The target is a DUF1801 domain-containing protein from Polymorphobacter, of which the sequence used here may be a single domain. The site lies mainly on helices and an adjoining loop, and the binder is an antibody Fv. All structures and outcomes below come from computation, and none has been measured.

Target sequence: MNPEVDAYIAALPPLRRERLEAARRTIHTAFDDIAESIEWKMPVFRRSGAYVGVASQKSYVSVYLGCSETARRLMSSDPRLKGGKACVNIPDSTPWPEAALQDAIAEALRGS

Starting Fv: VH: QVQLQESGPGLVAPSQSLSITCTVSGFSLLNRQVNWVRQPPGKGLEWLGMIFAGGSAKYNSALKSRLSISKDNSKSQVFLKMNSLHTDDTARYYCARQTEYGLAYWGQGTTLTVSS VL: DIVLTQSPASLSASVGETVTITCRASGNVGSYLAWYQQKQGKSPQLLVYSASKLLDGVPSRFSGSGSGTQYSLKINSLQPEDFGSYYCQHDRNYPYTFGGGTKLEIK

Co-folded model of the target and the binder:
Amino acid sequence: MNPEVDAYIAALPPLRRERLEAARRTIHTAFDDIAESIEWKMPVFRRSGAYVGVASQKSYVSVYLGCSETARRLMSSDPRLKGGKACVNIPDSTPWPEAALQDAIAEALRGS
Amino acid sequence: QVQLQESGPGLVAPSQSLSITCTVSGFSLLNRQVNWVRQPPGKGLEWLGMIFAGGSAKYNSALKSRLSISKDNSKSQVFLKMNSLHTDDTARYYCARQTEYGLAYWGQGTTLTVSS
Amino acid sequence: DIVLTQSPASLSASVGETVTITCRASGNVGSYLAWYQQKQGKSPQLLVYSASKLLDGVPSRFSGSGSGTQYSLKINSLQPEDFGSYYCQHDRNYPYTFGGGTKLEIK
């Protein structure tokens, strides 16, 4: 959708590109009113004042969820997931948490 | 365990309206989109439309003027409504849940026959 | 709307043979292409997503390939449970559309 987000993802190694594409598809599968941009040097997905950020890091993907409770619930799905207050880091060696991530993203972007 | 189950009237007269309900379990309609697909007897699959987690819908271009998809999140139900039925609307109607992989979970379908 | 044209429409083959089914899109679907299997009297089942990735539990004798407007599903060493209908589907943009289907019958 956004050419700058397309370029960010296209520049990634295959595994990382696959994970960023999965996250992007997950976001657009849930809602049709998502605005994409590059903010804070990462793809950011905004809906009605809420946002999710997805960043490629050296050895993991960071998912910024805007809510510590949402981040904590995602981290509870797999003890290998680490993070801060509103951010979850998904190591390259960890299975992609497809179902838990879908739920976390939808909760974060719902806005209520 | 993810499940979807369709229920509908079975038989309807031409020019009447159709209402089919998809009841889901094992996931929340607040988090997932649901799609409708039909299959006329002996024919292929036809995508009818979908409803997003946020509640907006998209429709098959040829059928858009006759279709409406809505949901009740608290009852875990998605509704397909179609007006001005023709005999060629006779088909098996499915609901299916979209994942990032595609339509990974399907109901068993319910048959609609449109006949005088 | 993107039209998907499958060929062949029907195909007869023996157990142990290798078959290929093709799906041509009227516009670039960017690997947003899935393959479904439907056995007689059953609901469709997702086999392949993103043109070439197998859903977990799908036997490795299935493989998807292609890009742009040209896609294929290959089934190596057919088994009795592989007979049925196959559909390609794109989810590049709305509306989603299915191919017309390929009926694979035992010879």
């Amino acid at each position: 959708m956004n050419p700058e987000v397309d370029a960010y993802i296209a520049a990634l190694p295959p595994l990382r590109r696959e994970r960023l594409e999965a996250a992007r598809r997950t976001i657009h599968t849930a809602f049709d009113d998502i605005a994409e941009s590059i903010e804070w040097k990462m793809p950011v997905f905004r809906r009605s004042g809420a946002y999710v950020g997805v960043a490629s890091q050296k050895s993991y993907v960071s998912v910024y969820l805007g809510c510590s409770e949402t981040a904590r619930r995602l981290m509870s799905s797999d003890p290998r997931l680490k993070g801060g207050k509103a951010c979850v880091n998904i190591p390259d060696s960890t299975p992609w948490p497809e179902a838990a991530l879908q739920d976390a993203i939808a909760e974060a972007l719902r806005g209520s | 365990q993810v499940q979807l189950q369709e229920s509908g009237p079975g038989l309807v007269a031409p020019s009447q309206s159709l209402s089919i309900t998809c009841t889901v379990s094992g996931f929340s309609l607040l988090n997932r989109q649901v799609n409708w697909v039909r299959q006329p007897p002996g024919k292929g699959l036809e995508w009818l439309g979908m409803i997003f987690a946020g509640g907006s819908a998209k429709y098959n271009s040829a059928l858009k003027s006759r279709l409406s998809i809505s949901k009740d999140n608290s009852k875990s139900q998605v509704f397909l409504k179609m007006n001005s039925l023709h005999t060629d609307d006779t088909a098996r109607y499915y609901c299916a849940r979209q994942t990032e992989y595609g339509l990974a979970y399907w109901g068993q379908g319910t048959t609609l026959t449109v006949s005088s | 709307d993107i039209v998907l044209t499958q060929s062949p429409a029907s195909l007869s083959a023996s157990v142990g043979e290798t078959v290929t089914i093709t799906c041509r899109a009227s516009g670039n679907v960017g690997s947003y292409l899935a393959w479904y299997q439907q056995k007689q009297g059953k609901s469709p089942q997702l086999l392949v997503y993103s043109a070439s990735k197998l859903l977990d539990g799908v036997p490795s004798r299935f493989s998807g390939s292609g890009s742009g407007t040209q896609y294929s599903l290959k089934i190596n060493s057919l088994q009795p449970e592989d007979f049925g209908s196959y559909y390609c589907q794109h989810d590049r943009n709305y509306p989603y559309t299915f191919g017309g289907g390929t009926k694979l019958e035992i010879k």

Residues are numbered sequentially along each chain, without an antibody numbering scheme. At the start, heavy-chain CDR-H1 lies against the target helix bearing Q102, D103 and R110, CDR-H2 covers target T29 to D32, and CDR-H3 approaches target E98. The light chain reaches target E18 and R25. Each mutant is made from the running best, initially this design, and compared with it.

The first mutant is heavy-chain G54Y/light-chain K53Y. The glycine only grazes target A30, F31 and R47, while the lysine forms a salt bridge with target E18. The mutant scores far below the starting design and yields no reliable pose. Crowding by a ring in place of glycine and loss of the charge pair are both plausible causes.

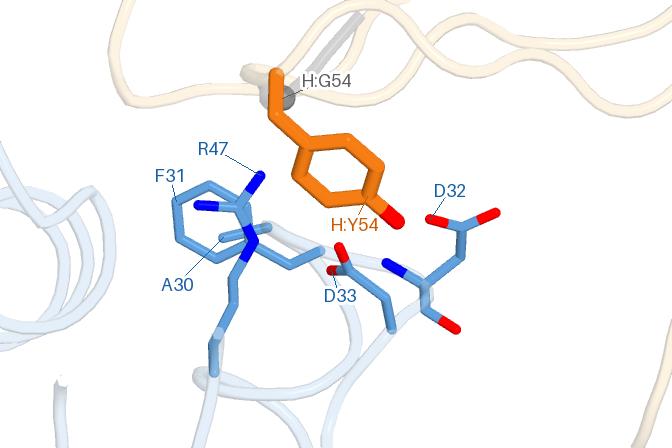
Heavy-chain G54Y laid onto the earlier pose near target A30, F31 and R47, with the old side chain gray, the new one orange and target residues blue. Only one of the repeated predictions is pictured each time, with dashes for its possible hydrogen bonds; the text follows the consensus of the predictions, so the two can differ.

Heavy-chain F52V/G54S alters the same glycine together with a phenylalanine that packs against target T29, A30, F31 and D32. Computed binding goes down sharply, and the Fv cannot be placed with confidence. Valine may be too short to cover that stretch, although the serine could also contribute.

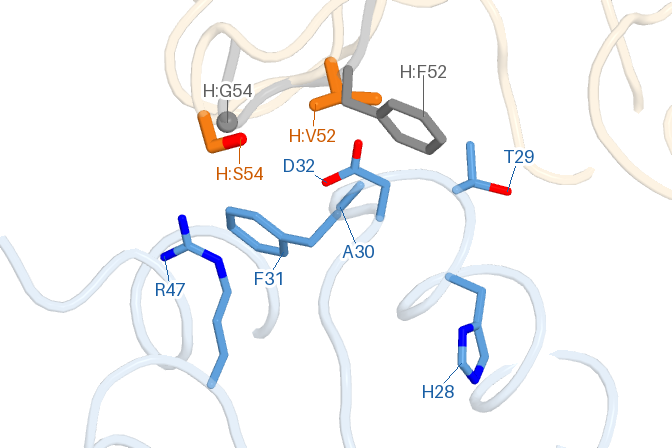
Heavy-chain F52V/G54S beside target T29 to D32.

In heavy-chain R32N/light-chain K53R, the lysine paired with target E18 changes along with an arginine that bridges to target D103, packs against Q102 and hydrogen-bonds to the A99 backbone. The modelled interface deteriorates. Light-chain R53 keeps the salt bridge, but heavy-chain N32 hardly reaches the target, and heavy-chain L30 stops packing against target R110. The shorter, neutral asparagine is therefore the likelier cause.

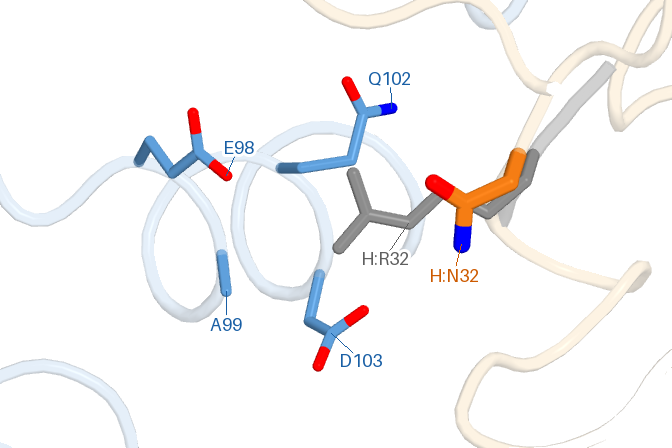
Heavy-chain R32N with target A99, Q102 and D103.

Heavy-chain N31Q/F52N replaces the CDR-H2 phenylalanine and an asparagine that hydrogen-bonds to target Q102, D103 and R110 and rests against A106. The pair is predicted to be severely damaging, with no dependable pose. An extra methylene may misplace the amide at position 31, while asparagine offers little nonpolar surface at 52.

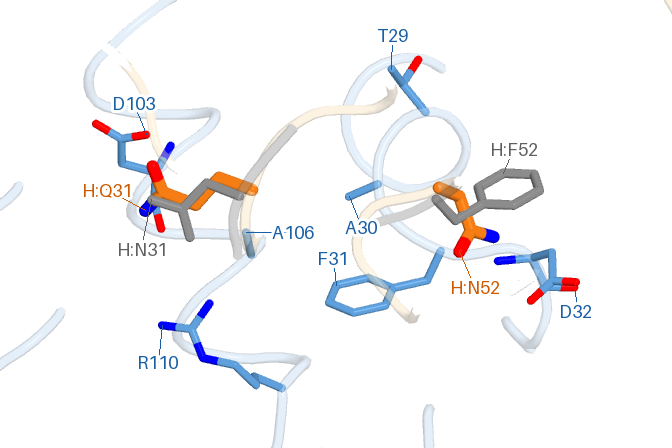
Heavy-chain N31Q/F52N laid onto the earlier pose, with target T29 to D32, D103 and R110.

The same hydrogen-bonding asparagine and packing ring are exchanged in heavy-chain N31W/F52S. This mutant scores far below the running best, and its placement is uncertain. Tryptophan probably cannot reproduce the compact polar network, nor serine fill the space of a ring, but the two effects cannot be separated.

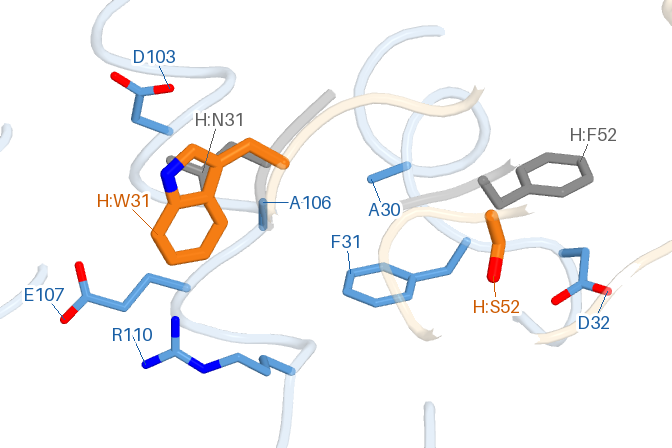
Heavy-chain N31W/F52S near target A30 to D32, D103, A106 and R110.

Heavy-chain S56E/E100F changes a serine hydrogen-bonded to target D32 and a glutamate lying against the like-charged target E98. Computed binding goes down steeply, leaving no trustworthy pose. Although one acidic pairing is removed, a glutamate at 56 would create another with target D32, which may account for the loss.

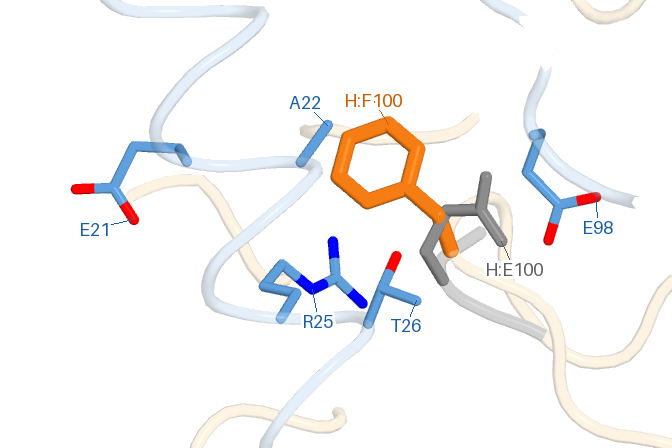
Heavy-chain E100F among target A22, R25, T26 and E98.

In heavy-chain Q33L/light-chain Y32F, the original glutamine packs against target T29 and hydrogen-bonds to its backbone, and the tyrosine lies against target R25. The modelled interface deteriorates greatly, and no convincing pose remains. Both mutations remove polar groups, but the contacts do not reveal which matters.

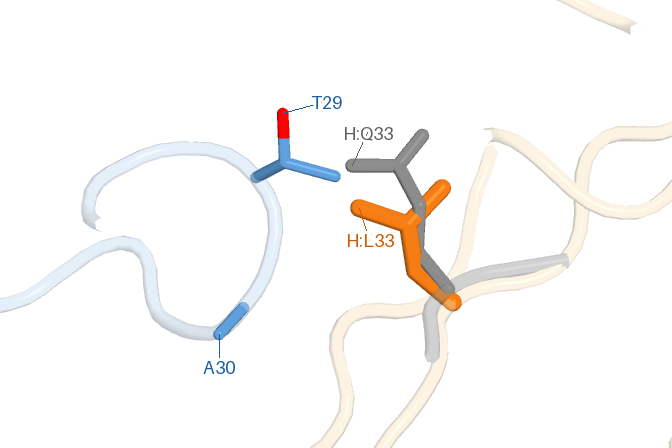
Heavy-chain Q33L next to target T29 and A30.

Heavy-chain L30W/F52H returns to the ring over target T29 to D32 and also replaces a leucine that meets target R110 through packing and a backbone hydrogen bond. The combination is predicted to be highly damaging, and the complex is not reliably modelled. Histidine may be too polar for its position, or tryptophan too bulky.

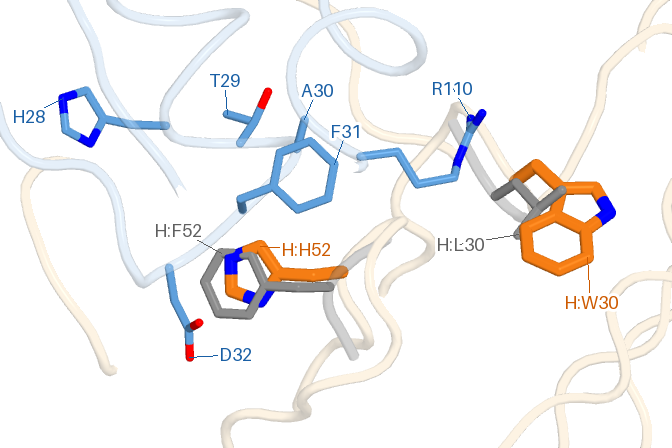
Heavy-chain L30W/F52H with target T29 to D32 and R110.

Heavy-chain R32T/light-chain D91E alters two salt-bridging residues, the arginine paired with target D103 and the aspartate paired with target R25. It scores far below the running best, still the starting design, and has no credible pose. Threonine, like asparagine, lacks the reach and charge of arginine, though the longer light-chain acid may share responsibility.

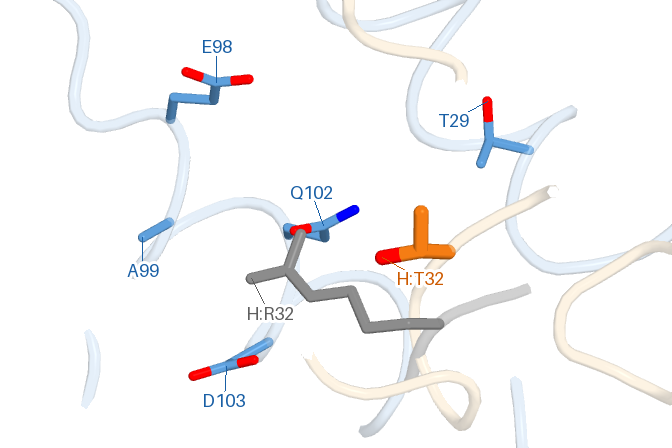
Heavy-chain R32T near target A99, Q102 and D103.

Heavy-chain Q98L/light-chain Y94K replaces a glutamine packed against target T29 and a tyrosine with no persistent target contact. The modelled interface improves, and this mutant becomes the running best. Leucine still packs against target T29, and may suit its methyl group better, while the lysine makes no lasting contact. Heavy-chain E100 also loses its close charge opposition to target E98. Neither mutation can be credited alone.

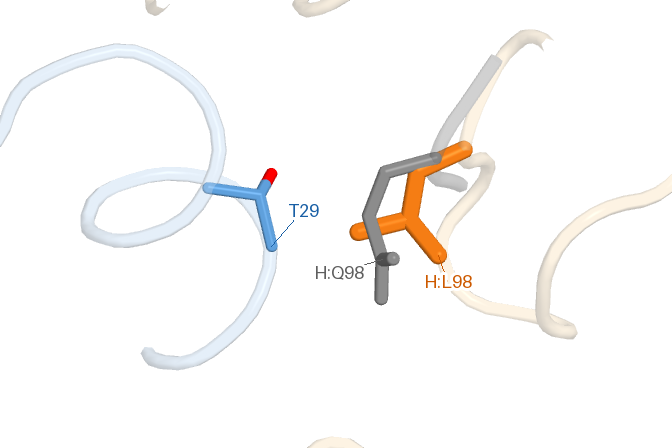
Heavy-chain Q98L against target T29.

On this background, heavy-chain F52L/E100Y changes the phenylalanine over target T29 to D32 and the glutamate, which now hydrogen-bonds to target T26 while packing against E98. The pair is predicted to be tolerated, scoring about level, and is not carried forward. Leucine retains packing with target T29, F31 and D32, suggesting that a sizeable aliphatic group can substitute for the ring. Tyrosine hydrogen-bonds to target E18 and R25 and packs against A22, W96 and E98. Other contacts form too, but heavy-chain Q33 loses its hydrogen bond and Y101 its packing, so gains and losses may cancel.

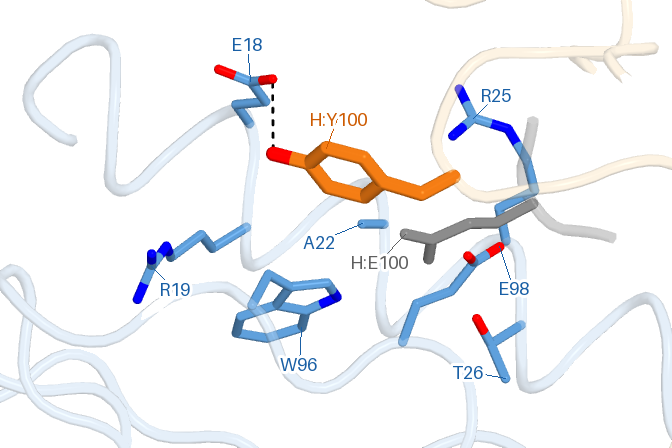
Heavy-chain E100Y with target E18, A22, R25, W96 and E98.

Heavy-chain N31D/A53K alters the asparagine bonded to target D103 and R110, and an alanine that packs against target A30 and shares a backbone hydrogen bond with it. Computed binding goes down heavily, with no secure pose. Aspartate would face an acid in target D103, and lysine may not fit where the backbones approach so closely.

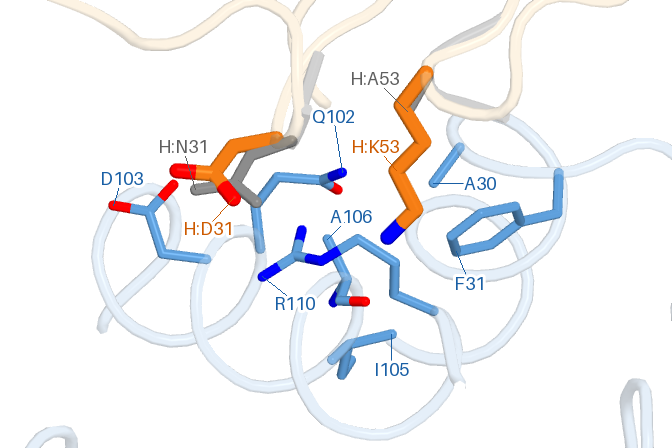
Heavy-chain N31D/A53K laid onto the earlier pose, near target A30, F31, D103 and R110.

Heavy-chain E100R/light-chain D91N replaces the glutamate touching target T26 and E98, and an aspartate that no longer contacts the target steadily. The pair is predicted to be advantageous and joins the running best. Arginine forms a salt bridge with target E98 and packs against A22 and R25, while the asparagine hydrogen-bonds to target R25. Heavy-chain Y101 also gains a hydrogen bond to target E98. Charge complementarity is a likely explanation, although both mutations add contacts.

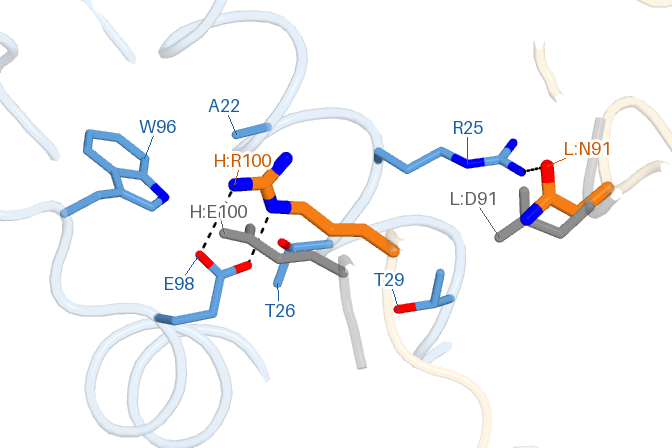
Heavy-chain E100R/light-chain D91N with target A22, R25 and E98.

Heavy-chain R32N/G54K revisits the arginine bridging to target D103 and the glycine that skims target A30, F31 and R47. The mutant scores far below the running best. Lysine forms salt bridges with target D32 and D33 but sits near the positive R47, and asparagine only brushes target Q102. Heavy-chain L30, F52 and A53 each lose a packing contact. The new charge pairs apparently cannot offset these losses.

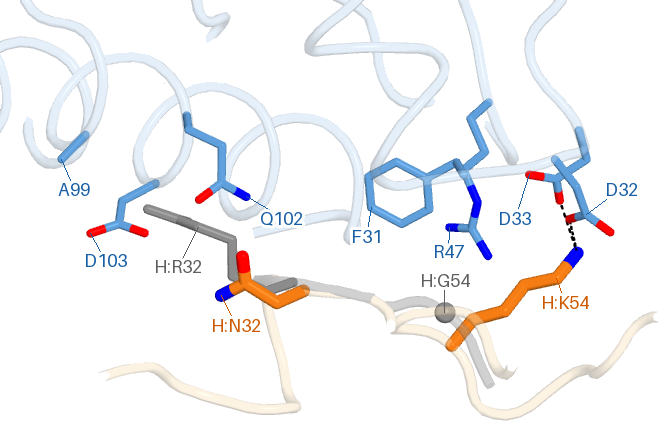
Heavy-chain R32N/G54K with target D32, D33, R47, Q102 and D103.

Heavy-chain Q33A/L103F changes the glutamine that packs and hydrogen-bonds at target T29, and a leucine without regular target contact. Computed binding goes up, and both mutations are kept. Alanine scarcely touches target T29 and phenylalanine makes no stable contact, though heavy-chain A53 now packs against target A30 as well as F31. The contacts explain little here, and an indirect effect on loop shape is possible.

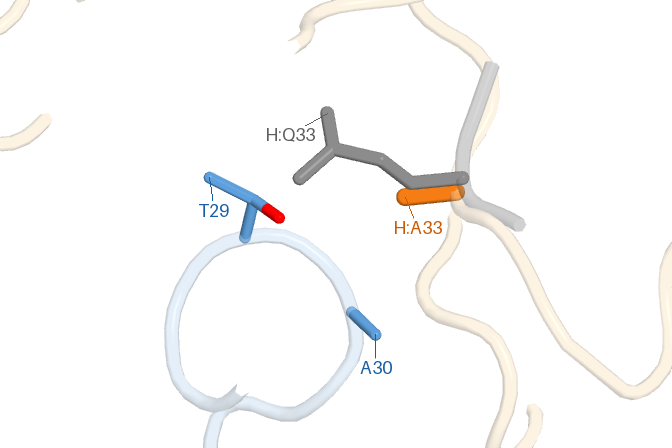
Heavy-chain Q33A beside target T29 and A30.

This mutant is the overall best, combining heavy-chain Q33A/Q98L/E100R/L103F with light-chain D91N/Y94K. It scores far above the starting design, and its interface is predicted with confidence.

Final Fv: VH: QVQLQESGPGLVAPSQSLSITCTVSGFSLLNRAVNWVRQPPGKGLEWLGMIFAGGSAKYNSALKSRLSISKDNSKSQVFLKMNSLHTDDTARYYCARLTRYGFAYWGQGTTLTVSS VL: DIVLTQSPASLSASVGETVTITCRASGNVGSYLAWYQQKQGKSPQLLVYSASKLLDGVPSRFSGSGSGTQYSLKINSLQPEDFGSYYCQHNRNKPYTFGGGTKLEIK

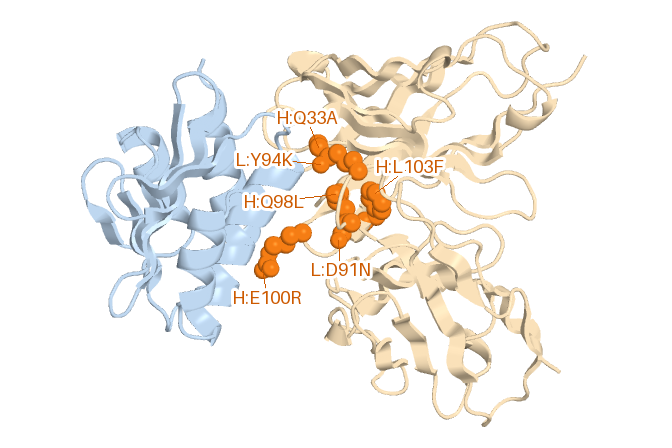
The final complex, with the target pale blue, the binder pale orange and side chains that differ from the start as orange spheres.

The predictions favor positive side chains facing the target's acids: arginine at heavy-chain 32 for target D103, and at heavy-chain 100 for target E98, supported by heavy-chain Y101. They retain heavy-chain L30 and the compact, neutral N31 against the helix carrying target R110. Target T29 to D32 is best served by a large hydrophobe at heavy-chain 52, small residues at 53 and 54, a hydrogen-bonding serine at 56 and leucine at 98. Target R25 is met by light-chain Y32 and N91, while heavy-chain 33 can be as small as alanine.

The predictions disfavor shortening heavy-chain R32, replacing N31, putting small or polar residues at 52, enlarging A53 or G54, and placing acids opposite target D32, E98 or D103. Because every mutant carries two mutations, these preferences for individual positions remain inferences.